The starting design was a 125-residue nanobody set against DNA-directed RNA polymerase subunit K from Candidatus Bathyarchaeota archaeon. All structures and effects on binding described here were computed, not measured.

Target sequence: MALKKRISDNHVVIGPPHLTRYEYETLVAIRAIQIAYGAPAFLSKDELKMIDSSNPIQIAKMEISKKKVPLTICRYLPTGEYQLIPLAWLEVLDE

Starting nanobody: QVQLVESGGGSVQAGGSLRLSCAASGNISRIYRMGWFRQGPGKEREGVASIILNIGLTYYTDSVKGRFTISQDNAKNTIYLQMNSLKPEDTAMYFCAGFEEADPDDPSSDNDGYWGRGTQVTVSS

Here is the predicted structure of the unmutated complex.
Amino acid sequence: MALKKRISDNHVVIGPPHLTRYEYETLVAIRAIQIAYGAPAFLSKDELKMIDSSNPIQIAKMEISKKKVPLTICRYLPTGEYQLIPLAWLEVLDE
Amino acid sequence: QVQLVESGGGSVQAGGSLRLSCAASGNISRIYRMGWFRQGPGKEREGVASIILNIGLTYYTDSVKGRFTISQDNAKNTIYLQMNSLKPEDTAMYFCAGFEEADPDDPSSDNDGYWGRGTQVTVSS
């Protein structure tokens, strides 16, 4: 009778209201790899003029600060309940 | 809608200092990054310095590192650019810009940013 159940609330229920260090580093790593392999950055021309745009890690960090990445956060409880959390709901903290 | 107002420009001799201010007003809650661009005569507009507002992370273009400092006063919704050791090549119109976080309700929203009218900085040799 154990069922996976998606939590459908309109606010963060599982975990803290900020992006954890582990989540942040994982997002940066995945996006930086995608950008290095030719994926387009989700930053405007003017936004790109304010970073080292030859560095995929810096591009990824800026995308995350803008909260525009093609990735969604998934958090689980030990019971198997989970929540899909858009980045827009989370504070992004400096490391 | 966001309004950005620059101040603090002017004329100064090489080696001098100026401090630019940019006050933001309106619906600023989604502005994640503010910064300064400059445009010299006949040149494309270039980034100078920026700050991510909620965490204070800064960026500087190479030509101004060690001479310019960007900072913020969150109570006044204002950023500053302290420009020291000014050179004639720093002569330009300086623009304040603000960029919004992505809008989850409008994934096609434009990233054109908000721009001030600019303030002239002139450095004489």
């Amino acid at each position: 009778m154990a069922l996976k159940k998606r939590i459908s609330d309109n606010h963060v229920v599982i975990g803290p209201p900020h992006l954890t260090r582990y989540e942040y580093e994982t997002l940066v790593a995945i996006r930086a790899i995608q950008i290095a392999y030719g994926a387009p950055a989700f930053l405007s021309k003017d936004e790109l003029k304010m970073i080292d745009s030859s560095n995929p890690i810096q591009i990824a960090k800026m995308e995350i600060s803008k909260k525009k990445v093609p990735l969604t956060i998934c958090r689980y409880l030990p019971t198997g309940e989970y929540q899909l959390i858009p980045l827009a709901w989370l504070e992004v903290l400096d490391e | 809608q966001v309004q950005l107002v620059e101040s603090g420009g002017g004329s100064v001799q090489a080696g001098g200092s100026l401090r630019l201010s940019c006050a933001a007003s309106g619906n600023i809650s989604r502005i994640y990054r503010m910064g300064w661009f400059r445009q010299g005569p006949g040149k494309e507009r270039e980034g100078v310095a920026s700050i991510i507002l909620n965490i204070g992370l800064t960026y500087y273009t190479d030509s101004v590192k060690g001479r310019f400092t960007i900072s913020q006063d969150n109570a006044k919704n204002t950023i500053y650019l302290q420009m020291n050791s000014l050179k004639p090549e720093d002569t330009a119109m300086y623009f304040c810009a603000g960029f919004e976080e992505a809008d989850p309700d409008d994934p096609s929203s434009d990233n054109d940013g908000y721009w001030g009218r600019g303030t002239q900085v002139t450095v004489s040799s």

Residues are numbered sequentially along each chain, not by an antibody scheme. The nanobody gathered R33, F37, S50, Y59 and F99 around the target's M50, while framework residues R45 and W115 met the target's D46. In CDR1, Y32 hydrogen-bonded to target E47 and lay against target M62, S65 and K66. CDR2 reached the target's tail at V92 and D94, and CDR3 ran along its lysines K66 to K68. Every change below was made in the nanobody, and each candidate was compared with its parent, the best design up to that point.

## Candidate 1: P104→W

P104→W, in CDR3, brought a large predicted loss. The proline had rested on target A88, and with tryptophan the nanobody could not be placed reliably. A bulky ring may not have fit, or the loop may have needed proline's stiffness. The change was dropped.

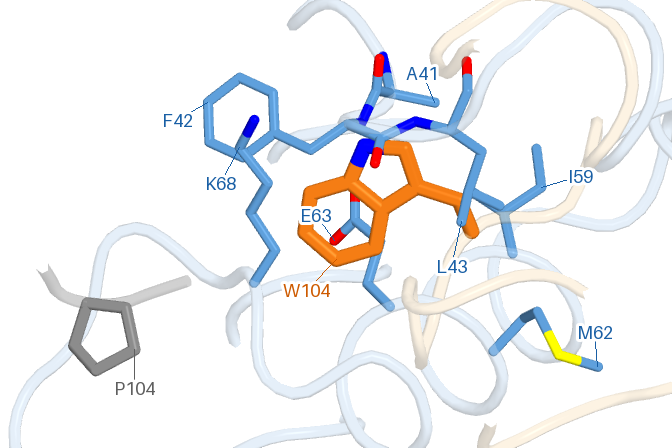
P104→W overlaid on the parent's pose near target F42, E63 and K68, with the old side chain gray, the new one orange and target residues blue. Throughout, dashed lines are the polar contacts of just the one model drawn; a bond that most other predictions lack is treated as absent in the text.

## Candidate 2: Y32→N, F99→R

Y32→N in CDR1 with F99→R in CDR3 was predicted to be severely damaging. In the parent, Y32 bonded to target E47, and F99 covered target D46, E47 and M50. No dependable binding arrangement remained. Losing aromatic packing is a plausible cause, though neither change was tested alone.

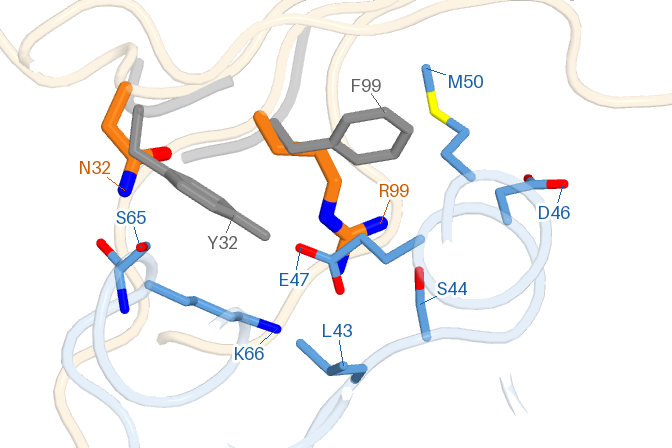
Y32→N and F99→R on the parent's pose, near target E47, M50 and K66.

## Candidate 3: N111→D

Predicted affinity rose with N111→D in CDR3. The asparagine had made no consistent contact, and the aspartate only grazed target S44, which explains little. Its negative charge may have suited the target's nearby lysines. This candidate became the parent.

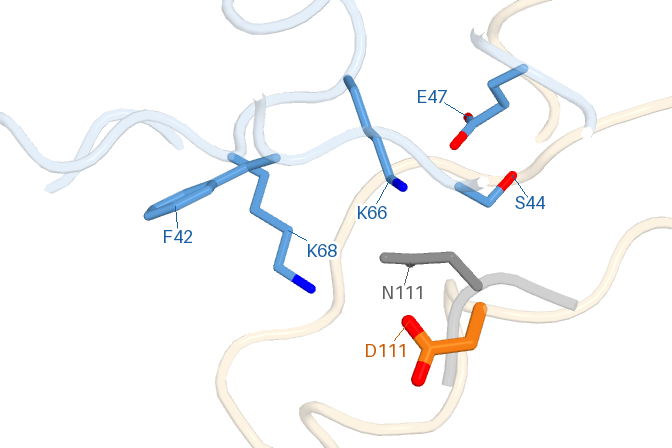
N111→D near target S44, E47, K66 and K68.

## Candidate 4: Y59→E, F99→N

Combining Y59→E in CDR2 with F99→N was expected to reduce affinity sharply. Both rings had leaned on target M50, with Y59 also covering target I51 and D52. The new complex was too uncertain to read, but smaller polar side chains would probably shelter a methionine poorly.

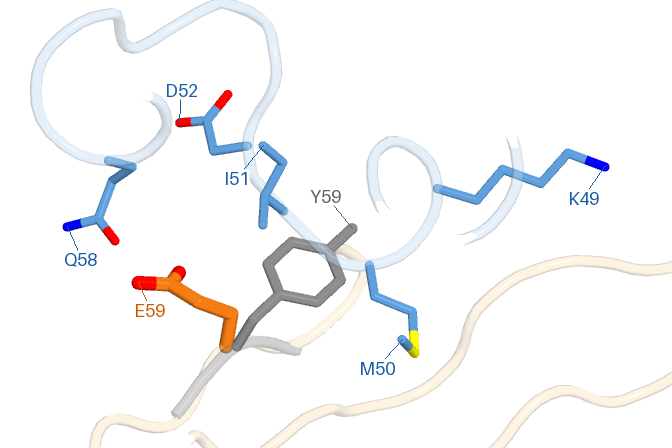
Y59→E on the parent's pose, beside target M50, I51 and D52.

## Candidate 5: S50→V, F99→M, P107→Q

The predicted effect of S50→V in CDR2, with F99→M and P107→Q in CDR3, was strongly negative. S50 and F99 had both contacted target M50, whereas P107 only brushed target K68. The candidate found no convincing position. Valine and methionine are both nonpolar, hinting that greasiness alone was not enough here, although the lost proline may also have mattered.

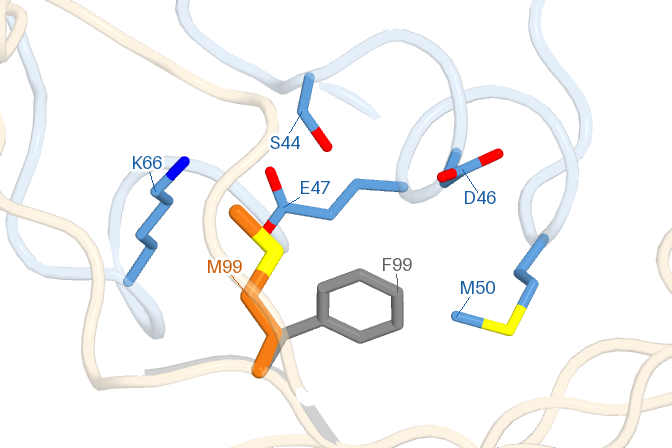
F99→M on the parent's pose, near target D46, E47 and M50.

## Candidate 6: I28→T, R33→A

Two CDR1 changes, I28→T and R33→A, produced a large predicted gain. Position 28 made no lasting contact before or after. R33 had hydrogen-bonded to the backbone of target E47 and M50 and pressed against target M50 and M62, while alanine merely skimmed those methionines.

Elsewhere, N54 gained hydrogen bonds to target S65 and the backbone of target D94, while I52 came off target S65 and P104 off target A88. Removing a long, charged side chain from a nonpolar patch may have let the nanobody settle better, though R33→A was never isolated. Both changes were carried forward.

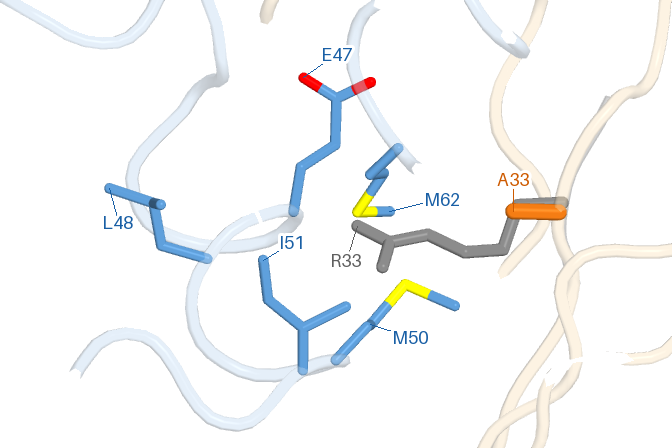
R33→A facing target E47, M50 and M62.

## Candidate 7: E101→I

E101→I in CDR3 was predicted to be tolerated, with no real change in affinity. Glutamate's salt bridge to target K67 gave way to isoleucine packing against target K66, and D111 came close to the like-charged target E47. The gains and costs may have cancelled, and the parent was kept.

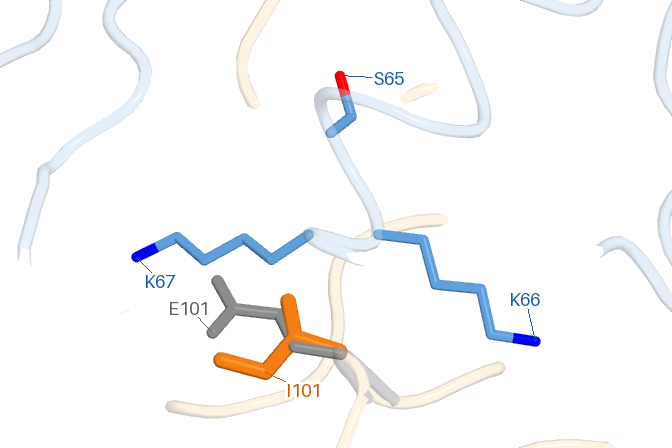
E101→I beside target S65, K66 and K67.

## Candidate 8: Y32→F, I55→N, L57→M

Predicted affinity fell when Y32→F joined the CDR2 changes I55→N and L57→M. Phenylalanine still lay on target M62, S65 and K66, but lacked the hydroxyl that had bonded to target E47. N55 rested on target D94 in place of isoleucine's scattered light contacts, and M57 met target K61 as leucine had. The missing hydrogen bond is a reasonable suspect, but so is the added polarity at position 55.

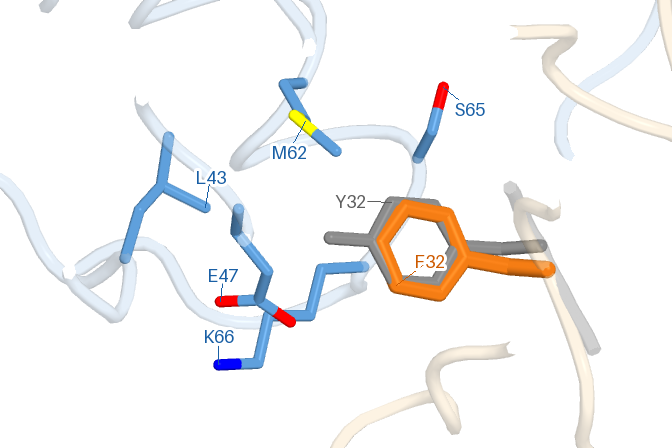
Y32→F among target E47, M62, S65 and K66.

## Candidate 9: Y32→L, L57→R, F99→W

Y32→L, L57→R and F99→W together gave a large predicted loss, with no trustworthy placement on the target. Leucine could not supply tyrosine's bond to target E47, arginine put a positive charge where L57 had touched target K61, and tryptophan may have crowded target M50. Any of these could have contributed.

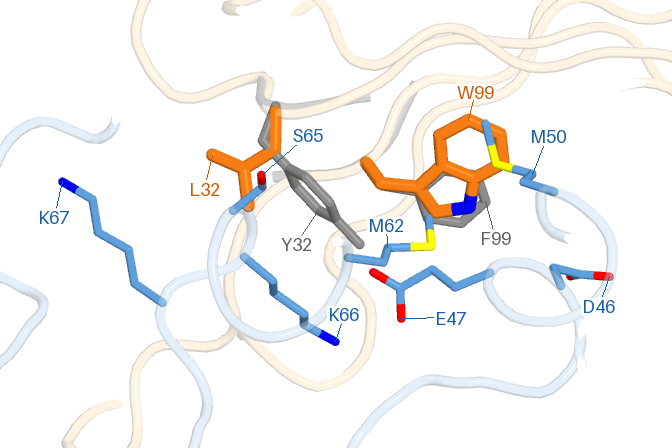
Y32→L and F99→W on the parent's pose, near target E47, M50 and M62.

## Candidate 10: S50→F

On its own, S50→F was predicted to be highly damaging. Serine had both touched target M50 and hydrogen-bonded to its backbone. Phenylalanine kept the contact but lost the bond, and the return of P104 to target A88 did not compensate. This position seemed to need a small side chain, ideally with a hydroxyl.

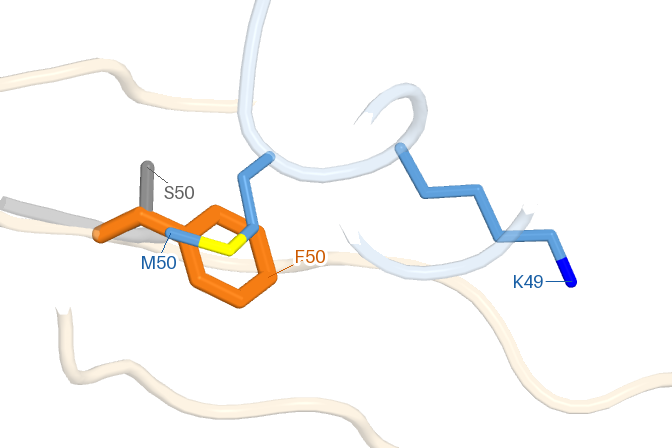
S50→F next to target K49 and M50.

## Candidate 11: F99→L, D110→A, D111→E

The CDR3 changes F99→L, D110→A and D111→E were expected to reduce affinity. Leucine held on to target E47 and M50 but no longer reached target D46, and E111 lost aspartate's faint contact with target S44. A110 sat more firmly on target K66, and I55, L57 and P104 gained packing too. The lost ring or the altered acidic side chains may have outweighed those additions.

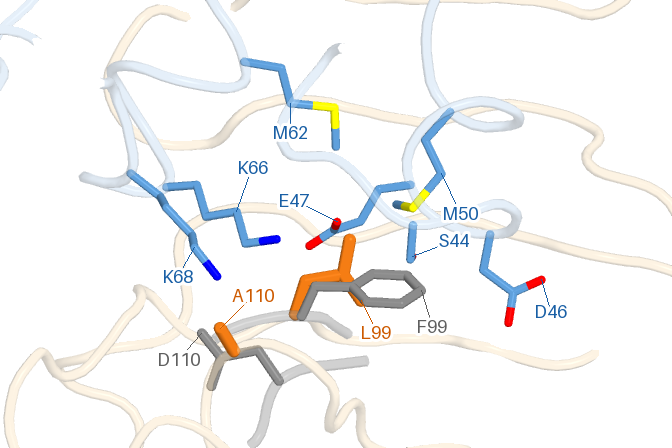
F99→L and D110→A near target D46, E47, M50 and K66.

## Candidate 12: L53→K, E101→I

Pairing L53→K in CDR2 with E101→I left predicted affinity about level. Neither leucine nor lysine at position 53 engaged the target consistently. I101 again exchanged the salt bridge to target K67 for packing on target K66, with D111 close to target E47. The parent stayed.

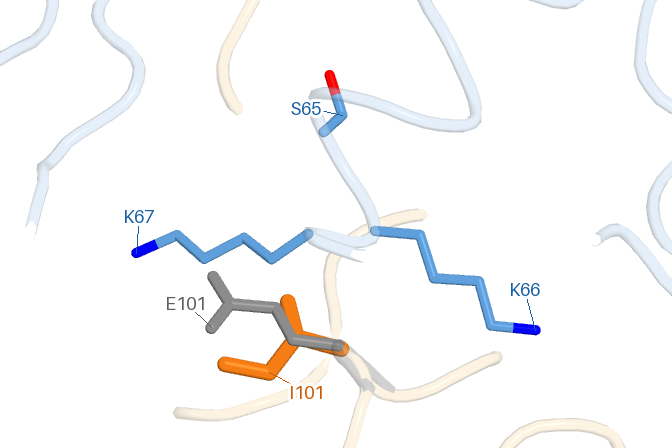
E101→I alongside target S65, K66 and K67.

## Candidate 13: E101→S, D110→S

The predicted effect of E101→S with D110→S was neutral. S101 touched target K66 instead of pairing with target K67, and S110 lost aspartate's marginal contact with target K66. A102 and P107 also let go of target K68. That so little followed suggests this edge of the interface was forgiving. Neither change was kept.

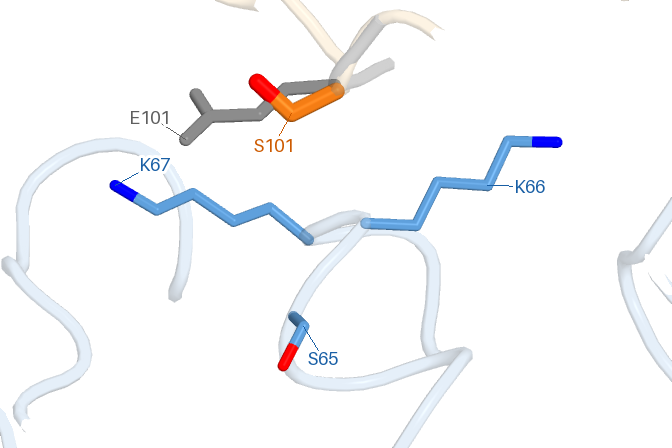
E101→S near target S65, K66 and K67.

## Candidate 14: Y32→F, Y59→L, E101→D

Predicted affinity fell steeply with Y32→F, Y59→L and E101→D. These removed the hydroxyl bonded to target E47, replaced the ring lying over target M50, I51 and D52, and shortened the acid paired with target K67. The new contacts could not be established. Since position 101 had tolerated other changes, the tyrosine replacements are the likelier cause.

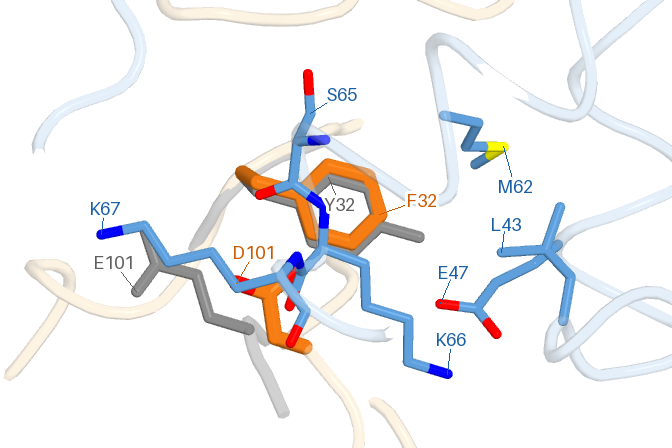
Y32→F and E101→D on the parent's pose, near target E47, M62 and K67.

## Candidate 15: F99→H, D110→Y

A large predicted loss followed F99→H with D110→Y, and the nanobody's position became uncertain. Histidine offered a smaller, more polar ring where phenylalanine had covered target D46, E47 and M50. Tyrosine added bulk and removed a negative charge beside target K66. Either could have spoiled the fit.

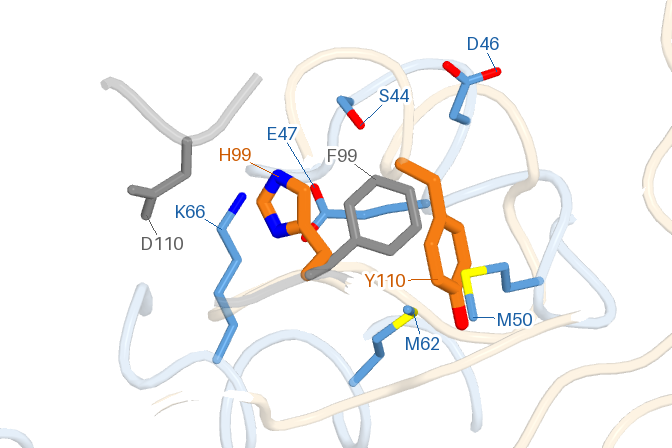
F99→H and D110→Y on the parent's pose, near target D46, M50 and K66.

## Candidate 16: G35→I, S50→Y, Y59→W

G35→I in CDR1, together with S50→Y and Y59→W, was expected to reduce affinity greatly. Each original residue had bordered target M50, the glycine only lightly, and each replacement was larger. No reliable complex emerged, so crowding around the methionine remains an inference.

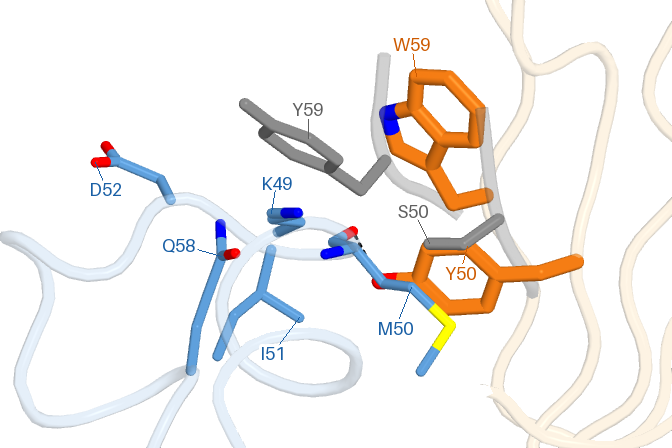
S50→Y and Y59→W near target M50, I51 and D52.

## Candidate 17: S50→R

S50→R had a strongly negative predicted effect. Where serine had bonded to the backbone of target M50, arginine left no well-defined binding geometry. A flexible, charged side chain thus fared badly just as a rigid, nonpolar one had, again suggesting limited room.

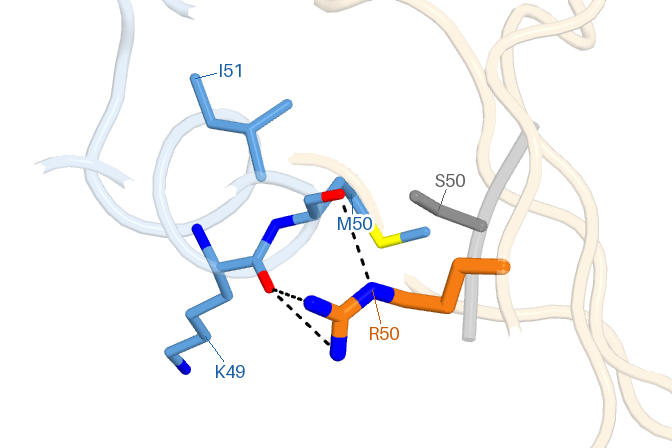
S50→R beside target K49, M50 and I51.

## Candidate 18: M34→R

M34→R in CDR1 was predicted to be tolerated, without benefit. Both methionine and arginine made only glancing contact with target M50, so this side chain probably contributed little to the interface. The parent was retained.

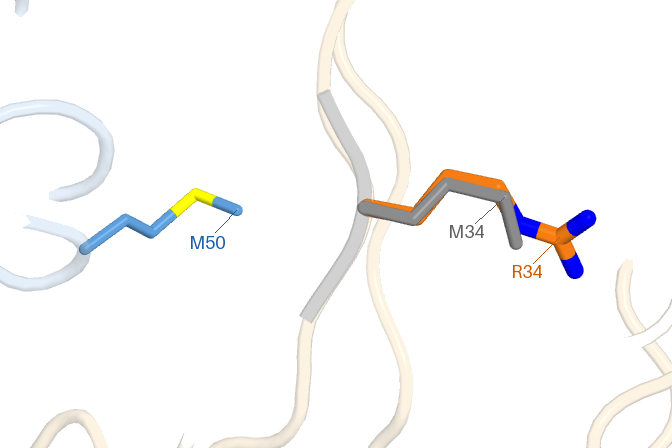
M34→R near target M50.

## Candidate 19: L53→K, I55→V, E101→I

L53→K, I55→V and E101→I were together predicted to be advantageous. K53 made a backbone hydrogen bond to target S65, V55 settled on target K61 in place of isoleucine's diffuse contacts, and position 101 again switched from target K67 to K66. N54 traded its bonds with target S65 and the D94 backbone for a different bond to target D94 and a backbone pairing with target E95. A33 now packed against target M50.

Candidate 12 had carried the same changes except I55→V and was neutral, so valine made the difference in this background. Its smaller size may have let CDR2 seat more closely. All three changes were kept.

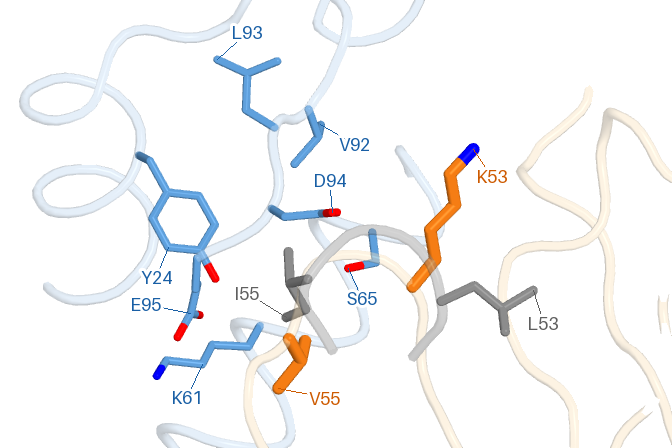
L53→K and I55→V near target K61, S65, D94 and E95.

## The resulting design

Candidate 19 was the best overall, with a large predicted gain over the start and a confidently modelled interface. It carried I28→T, R33→A, L53→K, I55→V, E101→I and N111→D.

Final nanobody: QVQLVESGGGSVQAGGSLRLSCAASGNTSRIYAMGWFRQGPGKEREGVASIIKNVGLTYYTDSVKGRFTISQDNAKNTIYLQMNSLKPEDTAMYFCAGFEIADPDDPSSDDDGYWGRGTQVTVSS

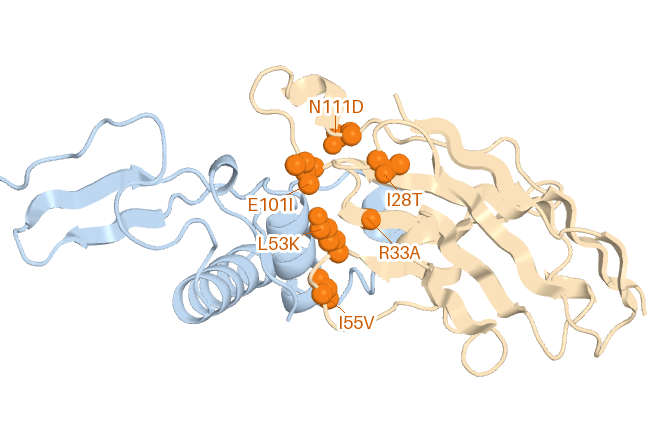
The final complex, with the target pale blue, the nanobody pale orange and side chains that differ from the start as orange spheres.

## What this target wants

The predictions favored a close-fitting, largely aromatic surround for target M50, built from the nanobody's F37, Y59 and F99, with a small serine at position 50 bonding to the target backbone. They also favored tyrosine at 32, which could both bond to target E47 and cover target M62. Every candidate that altered Y32, Y59 or F99 lost predicted affinity, though always alongside other changes. Framework residues F37, R45 and W115 held target D46 and were never varied.

Smaller side chains were favored at 33 and 55: alanine, tested only with I28→T, and valine, tested with K53 and I101. Both came with new hydrogen bonds from N54 to the target's tail. Aspartate was preferred to asparagine at 111, and in the final model D111 and D110 formed salt bridges with target K66 and K68 respectively, although D111 also sat near the like-charged target E47. Positions 34, 53 and 101 accepted quite different chemistry.

The predictions argued against bulk at position 50 and against replacing the central aromatic rings. They also gave no reason to protect every polar contact, since the best design did without both R33's hydrogen bonds and E101's salt bridge.